# Side-chain replacements in a minibinder against SpoIIAA-like

The target is the SpoIIAA-like protein from Alkalimarinus.

Target sequence: MSEVLNEKYTIRPAHDILYVSLAGSWSPNDTLRFLTDYKRQVSKYFAQEWACVMQLSELEMLIEEDFQIETFKALNTWGFIKGMGAMAIIVGHENRDHLLFQFEEILKGKQPFQTSVFRSNEEADAWLRLRGFKAKLLAEEYGALQFGS

Starting binder sequence: KFSFLKFFLIGMMSKEEALKIAKEALEEAKDKDDSDFEEIMDYIILLLSKILGDNFDFLEEYRELKKTKNREAIPKFARDGFDEIIESGIVSS

The two are predicted to dock like this:
Amino acid sequence: MSEVLNEKYTIRPAHDILYVSLAGSWSPNDTLRFLTDYKRQVSKYFAQEWACVMQLSELEMLIEEDFQIETFKALNTWGFIKGMGAMAIIVGHENRDHLLFQFEEILKGKQPFQTSVFRSNEEADAWLRLRGFKAKLLAEEYGALQFGS
Amino acid sequence: KFSFLKFFLIGMMSKEEALKIAKEALEEAKDKDDSDFEEIMDYIILLLSKILGDNFDFLEEYRELKKTKNREAIPKFARDGFDEIIESGIVSS
Repeated sequence: MSEVLNEKYTIRPAHDILYVSLAGSWSPNDTLRFLTDYKRQVSKYFAQEWACVMQLSELEMLIEEDFQIETFKALNTWGFIKGMGAMAIIVGHENRDHLLFQFEEILKGKQPFQTSVFRSNEEADAWLRLRGFKAKLLAEEYGALQFGS
Repeated sequence: KFSFLKFFLIGMMSKEEALKIAKEALEEAKDKDDSDFEEIMDYIILLLSKILGDNFDFLEEYRELKKTKNREAIPKFARDGFDEIIESGIVSS
């Protein structure tokens, strides 16, 4: 599968999951470019129900806060229309309380898809697997090696 | 062609603007091929969802209706959404 990679974000489809990482400080133009790439990846790779993993650990801020919040809300609704069934969000720690409130506000509103917040990719993947998505199973790779054949 | 600037503008649109654009887009959709029709209808439903707020039954009904690919029922669903918005008083006529 083809992925999108640059200094502000990555978008990587894998099976029925879209893995997204956001980084740095975002202008409205950064958000617009991301929307373009995000929508293109969804449209190209997903014909059935899918899930999104949003890695926010490296995201510093959204410069035009109100506009960007509304734009991400619209993107999430669009994603649901396109078959998104779940979103796992991975948050950073220090000096991110404002950013956390921004994204929690985007997602804490009633959502037509299941949403949860995690501290690690492993927790997010496990949660998605329990919901029936084909997340990478560290246990599958790890368990095969553990039992040694 | 669906413009990424139009998606950007959703974050800035008033409910009145969104309703106007949705009605105009519906008129344009009727003669489009299946791919363009679906894209325009998804955009219309996104605009209506913004106006209606957290109306998840509306969105779930649309997702099920899309599977039928019914070129008559899908636009009717959107028109029913316009009527709901007007009847509820969210947007003054």

Every structure and outcome here is a computed prediction, not a laboratory measurement.

## 1. Phe56Ala

The starting binder is the first template. Its Phe56, in helix 4, rests against the target's Lys110, Gln111 and Pro112. The alanine mutant is predicted to bind better and becomes the template.

Ala56 touches the same three residues, and the binder gains salt bridges from Asp57 to target Lys110 and from Arg63 to target Glu49. Binder Glu60 moves from target Phe80 to Pro112, while Tyr62 and Arg63 lose contact with target Ile81. Removing the ring probably lets the helix settle where its charges pair more easily.

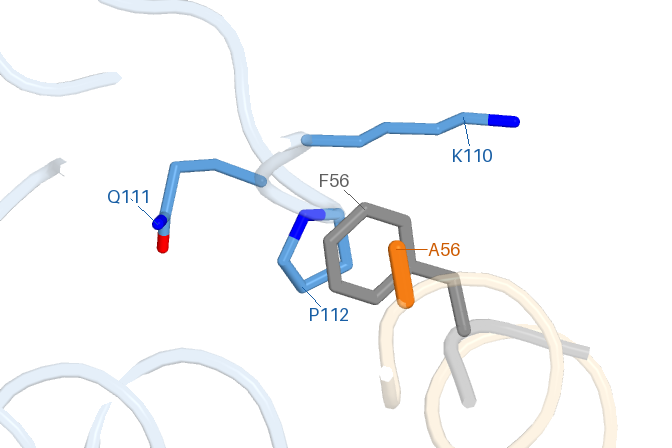
Phe56Ala beside target Lys110, Gln111 and Pro112, with the old side chain gray, the new one orange and target residues blue. Throughout, dashed lines are the polar contacts of just the one model drawn; the description keeps to bonds found in a majority of the models.

## 2. Arg63Leu

Binder Arg63, in helix 4, pairs with target Glu49, hydrogen-bonds to the backbone of Phe80 and Met84, and lies against Phe80 and Gly83. With leucine here, predicted binding is far worse, and the template stands.

Leu63 touches target Phe80 and Ile81 but can form neither the salt bridge nor the hydrogen bonds. Nonpolar contact appears to be a poor substitute for this polar network.

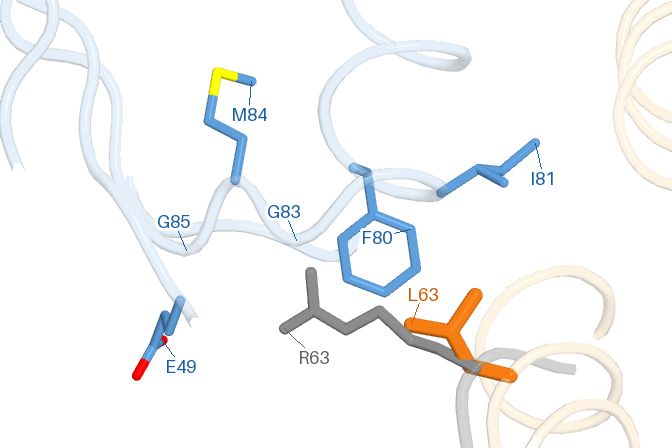
Arg63Leu with target Glu49, Phe80, Ile81, Gly83 and Met84.

## 3. Phe7Glu and Glu60Met

Phe7, in binder helix 1, sits among the target's Leu35, Lys39, Ala74, Leu75 and Trp78. Binder Glu60, in helix 4, touches target Pro112. The double mutant is far inferior by the score and is discarded.

No reliable binding arrangement emerges. Placing a carboxylate in a largely hydrophobic pocket is the likelier cause, although the two replacements are not tested separately.

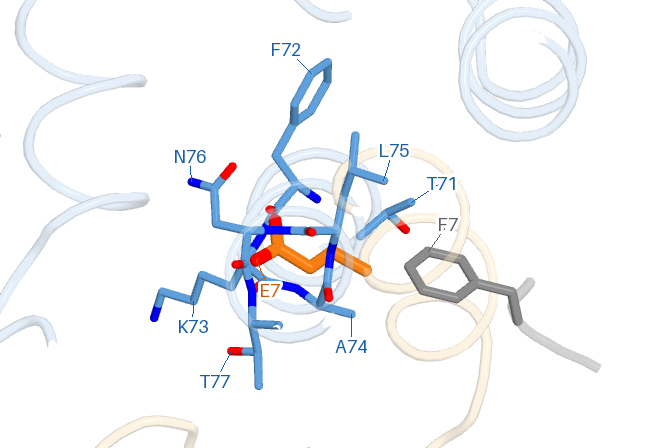
Phe7Glu, overlaid on the template's pose, near target Thr71, Ala74 and Leu75.

## 4. Leu59Val

From helix 4, binder Leu59 contacts the target's Thr77, Phe80, Ile81 and Pro112. The valine mutant is predicted to bind far worse, so leucine stays.

The binder cannot be placed on the target with confidence. Valine is shorter and less suited to helices, so it may fail to fill the space or to support helix 4.

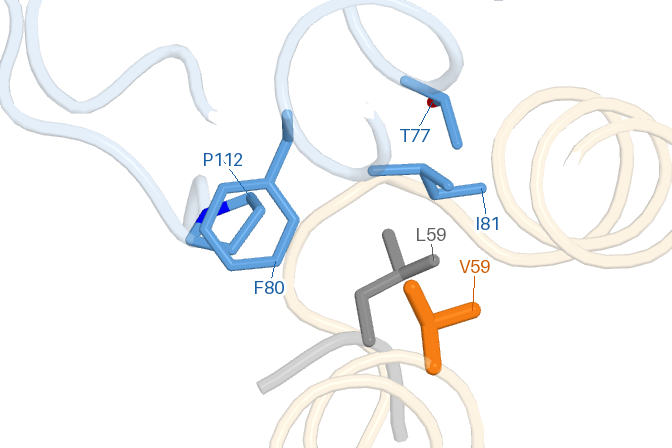
Leu59Val, overlaid on the template's pose, with target Thr77, Phe80, Ile81 and Pro112.

## 5. Phe2Trp

Phe2, in the binder's N-terminal loop, only grazes target Lys39. Tryptophan leaves predicted binding about the same, and the template is retained.

Trp2 makes no lasting contact with the target. The position seems too peripheral for a larger ring to help.

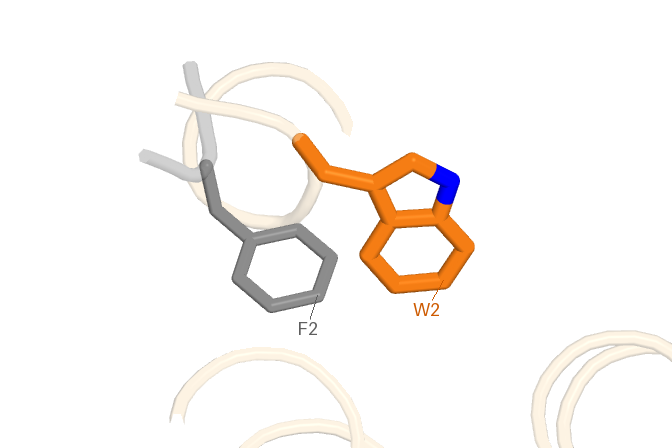
Phe2Trp, with no target residue near enough to be drawn.

## 6. Ile10Gly

Ile10 belongs to binder helix 1 and has no consistent target contact in this template. The glycine mutant is predicted to bind worse and is set aside.

Gly10 also stays clear of the target. Binder Phe4 loses target Thr36 and Phe7 loses Leu35 and Ala74, despite gains elsewhere, including a hydrogen bond from binder Tyr43 to target Lys39. Flexible glycine may loosen the helix that presents both rings.

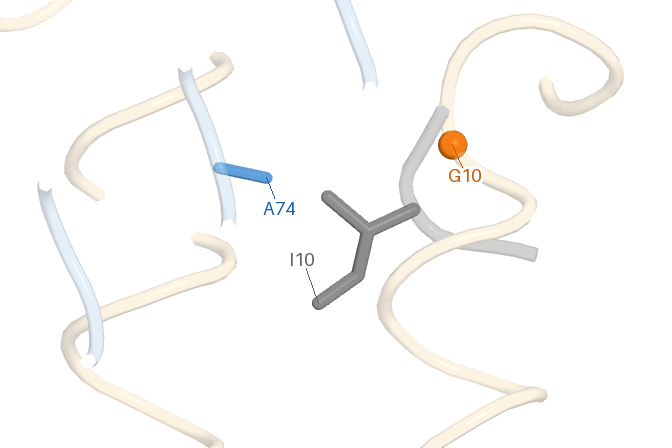
Ile10Gly near target Ala74.

## 7. Phe7Tyr and Glu39Gln

Binder Phe7 occupies the pocket around target Leu35, Leu75 and Trp78, while Glu39, in binder helix 3, forms a salt bridge with target Lys82. By the score, this mutant is far inferior, and neither replacement is kept.

Tyr7 has no stable hold on the target, Gln39 merely brushes Lys82, and binder Phe8 loses target Leu32 and Phe67. The pocket may exclude the added hydroxyl, and neutral glutamine cannot form an ion pair. Either could explain the decline.

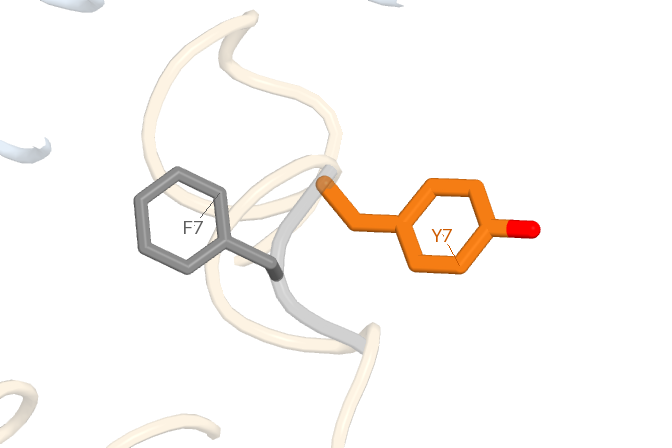
Phe7Tyr, with the template overlaid on the mutant's pose and no target residue near enough to be drawn.

## 8. Phe7Ile and Asp54Tyr

Binder Phe7 again starts in its largely hydrophobic pocket. Asp54, in the loop before binder helix 4, makes no regular target contact in the template. The mutant is predicted to bind better, and both replacements enter the new template.

Ile7 keeps all five pocket contacts, so an aromatic ring is not required there. Tyr54 lies against target Glu70, Lys73 and Thr77 and hydrogen-bonds to Glu70. Binder Phe8, Ile10 and Tyr62 gain contacts with target Pro28, Ala74 and Ile81, respectively, while binder Ile45 draws back from Ile81. The added tyrosine contacts and a better-seated helix 1 are both plausible benefits, but their shares cannot be separated.

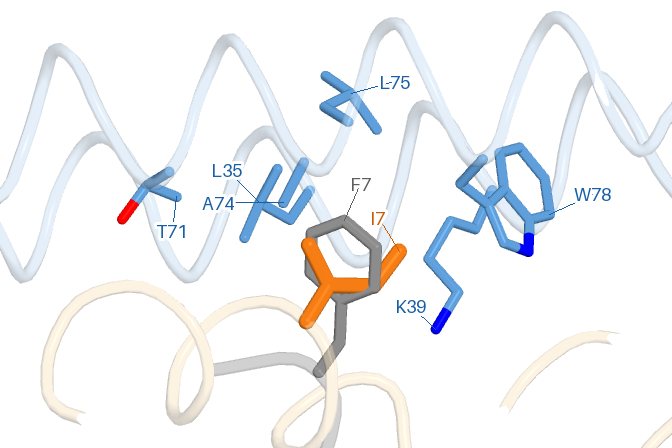
Phe7Ile among target Leu35, Lys39, Ala74, Leu75 and Trp78.

## 9. Glu60Trp

Binder Glu60 rests on target Pro112. The tryptophan mutant is roughly equal by the score, so the template is unchanged.

Trp60 touches target Phe80 and Pro112 and hydrogen-bonds to the Pro112 backbone. However, binder Arg63 loses its salt bridge with target Glu49, which may cancel the gain.

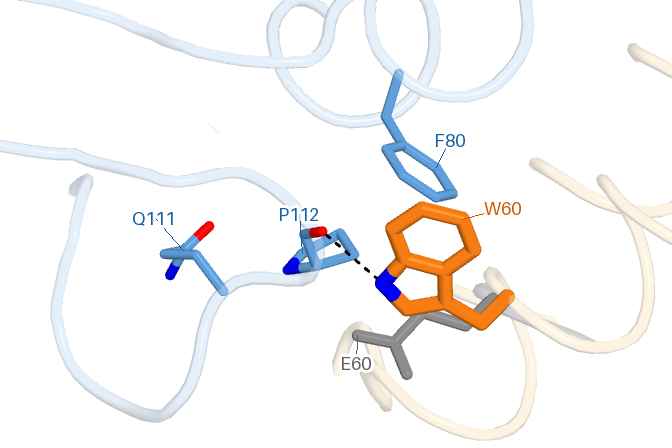
Glu60Trp with target Phe80, Gln111 and Pro112.

## 10. Ile10Leu

In the current template, binder Ile10 touches target Ala74. Leucine makes little difference to predicted binding and is not adopted.

Leu10 keeps that contact, and binder Ser3 gains a backbone hydrogen bond to target Lys39. The two isomers seem to cover the small alanine equally well.

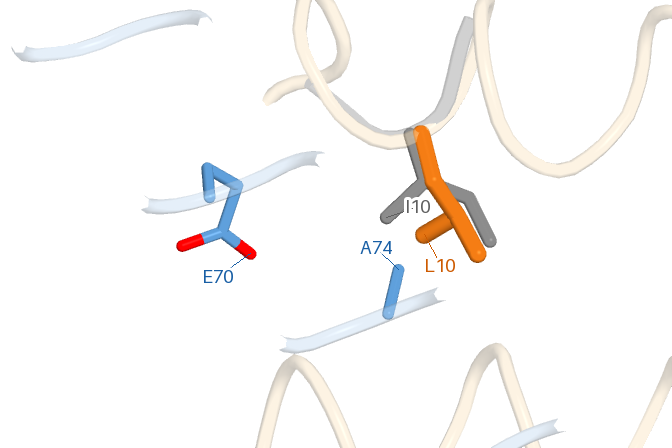
Ile10Leu near target Glu70 and Ala74.

## 11. Ser3Tyr and Glu60Ile

Ser3, in the binder's N-terminal loop, lightly touches target Lys39, and binder Glu60 contacts target Pro112. This mutant is predicted to bind about as well as the template, which remains in place.

Tyr3 finds no consistent partner, while Ile60 touches target Phe80 as well as Pro112. As with tryptophan, extra nonpolar contact at position 60 brings no evident benefit.

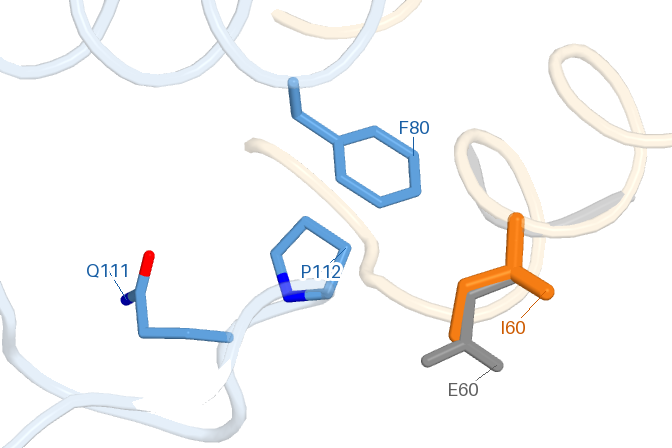
Glu60Ile with target Phe80, Gln111 and Pro112.

## 12. Leu46Pro and Lys66Met

Leu46, in binder helix 3, lies against target Ala74, Thr77 and Trp78. Lys66, in binder helix 4, hydrogen-bonds to the backbone of target Ile81, close to the like charge of Lys82. Predicted binding becomes far worse, and the pair is dropped.

The binder shifts on the target. Pro46 scarcely reaches Ala74, Met66 touches Ile81 without the hydrogen bond, and binder Ile7 loses target Leu35, Ala74 and Trp78. Proline probably distorts helix 3 while removing a central hydrophobic side chain, though the methionine may also contribute.

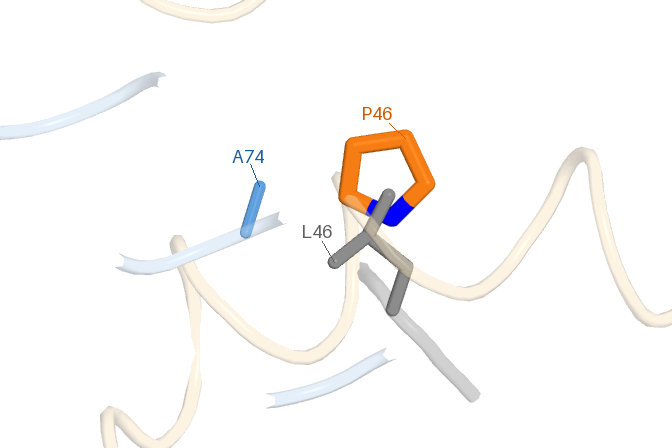
Leu46Pro near target Ala74, with the template overlaid on the mutant's pose.

## 13. Ile45Glu

Ile45, in binder helix 3, makes only marginal contact with target Ile81. The glutamate mutant proves far inferior by the score, and isoleucine is kept.

The prediction yields no dependable complex. So small a contact hardly explains this; the charge may disturb the binder's own core or sit badly beside the nonpolar interface.

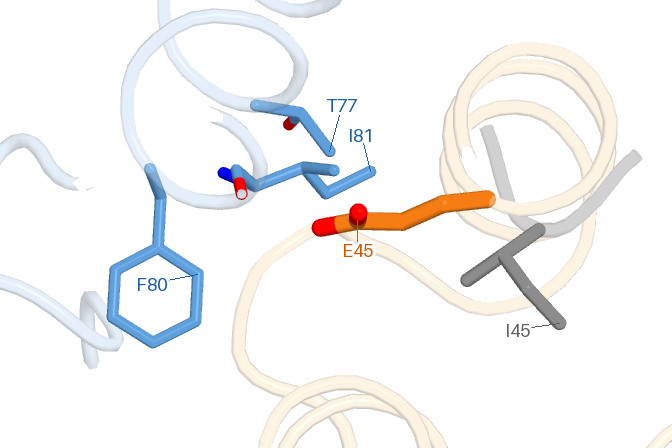
Ile45Glu, overlaid on the template's pose, near target Thr77, Phe80 and Ile81.

## 14. Phe4Leu and Glu39Arg

Phe4, in binder helix 1, leans on target Thr36 and Lys39. The binder's Glu39 pairs with target Lys82. The mutant is predicted to bind far worse and is not carried forward.

Its position on the target is unresolved. Arginine would turn attraction to Lys82 into repulsion, and leucine offers less surface than phenylalanine, but neither effect is isolated.

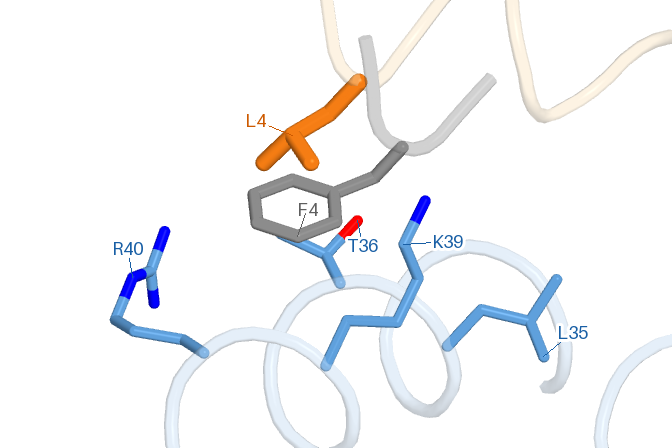
Phe4Leu, overlaid on the template's pose, with target Leu35, Thr36, Lys39 and Arg40.

## 15. Leu5Tyr and Leu59Phe

Leu5, in binder helix 1, just reaches target Leu32, whereas binder Leu59 fits among target Thr77, Phe80, Ile81 and Pro112. The result is far inferior by the score, leaving the template as it is.

Tyr5 has no persistent target contact, and Phe59 keeps only Thr77 and Phe80. Binder Arg63 loses its bridge to target Glu49, and Lys66 its hydrogen bond to target Ile81. The bulky ring may displace helix 4. Given the valine result, position 59 seems to need leucine's shape, although Tyr5 could share responsibility here.

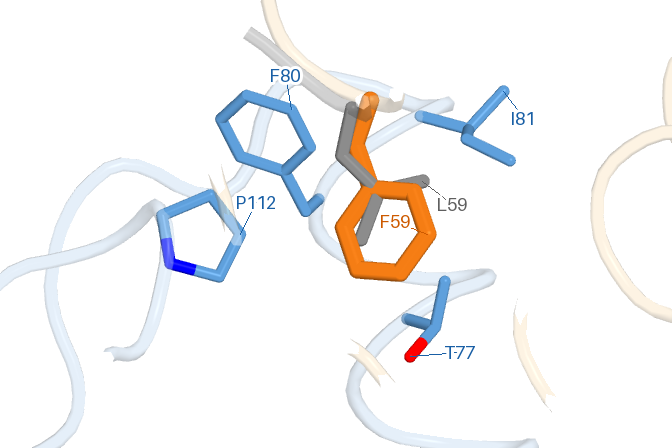
Leu59Phe with target Thr77, Phe80, Ile81 and Pro112.

## 16. Lys66Leu

Binder Lys66 donates a hydrogen bond to the backbone of target Ile81 while lying near the positive Lys82. With leucine, the binder is predicted to bind worse, so lysine remains.

Leu66 only skims Ile81, and binder Glu39 loses its salt bridge with Lys82. These polar interactions apparently outweigh any relief from charge repulsion, a reading that also fits the methionine mutant.

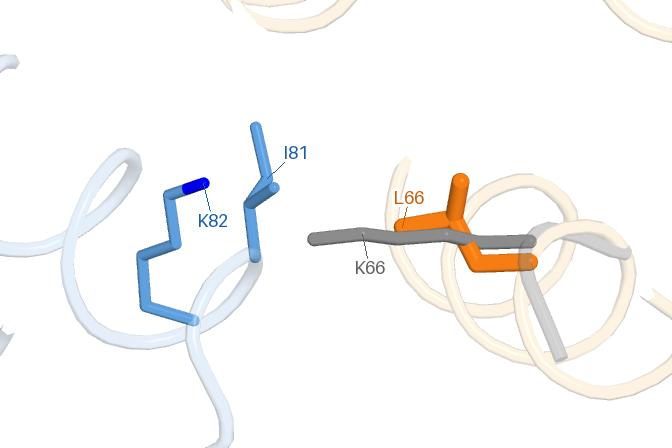
Lys66Leu with target Ile81 and Lys82.

## 17. Ile10Phe and Glu39Ala

Binder Ile10 contacts target Ala74, and binder Glu39 bridges to target Lys82. This combination is predicted to bind far worse and is discarded.

Phe10 still touches Ala74, but Ala39 is out of contact with the target. Binder Ile7 loses target Ala74 and Trp78, and binder Phe8 loses target Pro28. The ring may lift helix 1, and the missing salt bridge may add to the cost.

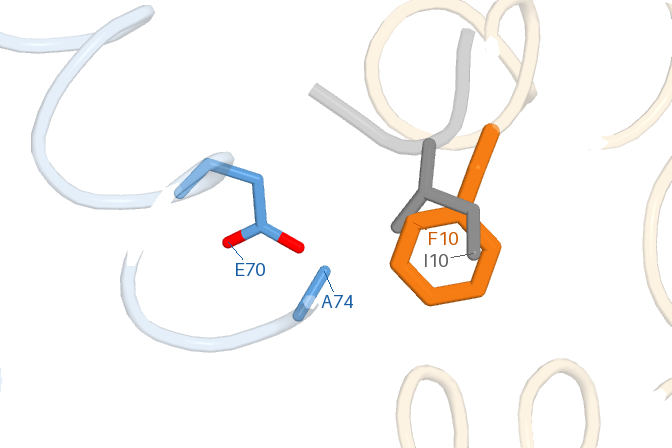
Ile10Phe near target Glu70 and Ala74.

## The final design

The best design overall is mutant 8, which carries Phe7Ile, Asp54Tyr and Phe56Ala. It is predicted to bind far better than the starting binder, and its interface is modelled with confidence.

Final binder sequence: KFSFLKIFLIGMMSKEEALKIAKEALEEAKDKDDSDFEEIMDYIILLLSKILGYNADFLEEYRELKKTKNREAIPKFARDGFDEIIESGIVSS

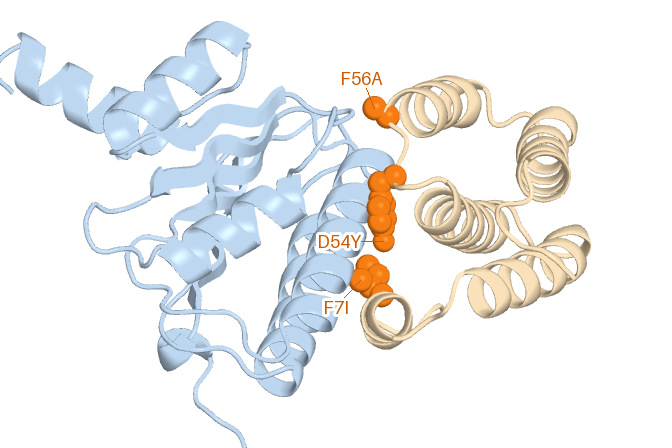
The whole final complex, with the target pale blue, the binder pale orange and side chains that differ from the start as orange spheres.

## What the predictions favor against this target

The predictions favor a nonpolar center built on closely fitting side chains. Binder Ile7 fills the pocket around target Leu35, Leu75 and Trp78, flanked by Phe4 and Phe8, with isoleucine or leucine at position 10. Binder Leu46 and Leu59 cover the target helix from Ala74 to Ile81. A small residue suits position 56, facing the target's Lys110–Pro112 loop, and the favored design places Tyr54 against target Glu70, Lys73 and Thr77.

Around this center, the predictions favor specific polar partners. Binder Arg63 and Lys66 hydrogen-bond to the target backbone, and Arg63 also pairs with target Glu49. Binder Glu39 and Asp42 meet target Lys82, Lys50 meets target Glu70, and Asp57 meets target Lys110.

The changes to avoid are glycine at binder position 10, glutamate at 45, valine at 59, and leucine at 63 or 66. Evidence from double mutants alone also argues against polar groups at 7, proline at 46, phenylalanine at 59 and loss of the negative charge at 39. Larger or more hydrophobic side chains at positions 2, 3 and 60 offer no predicted advantage.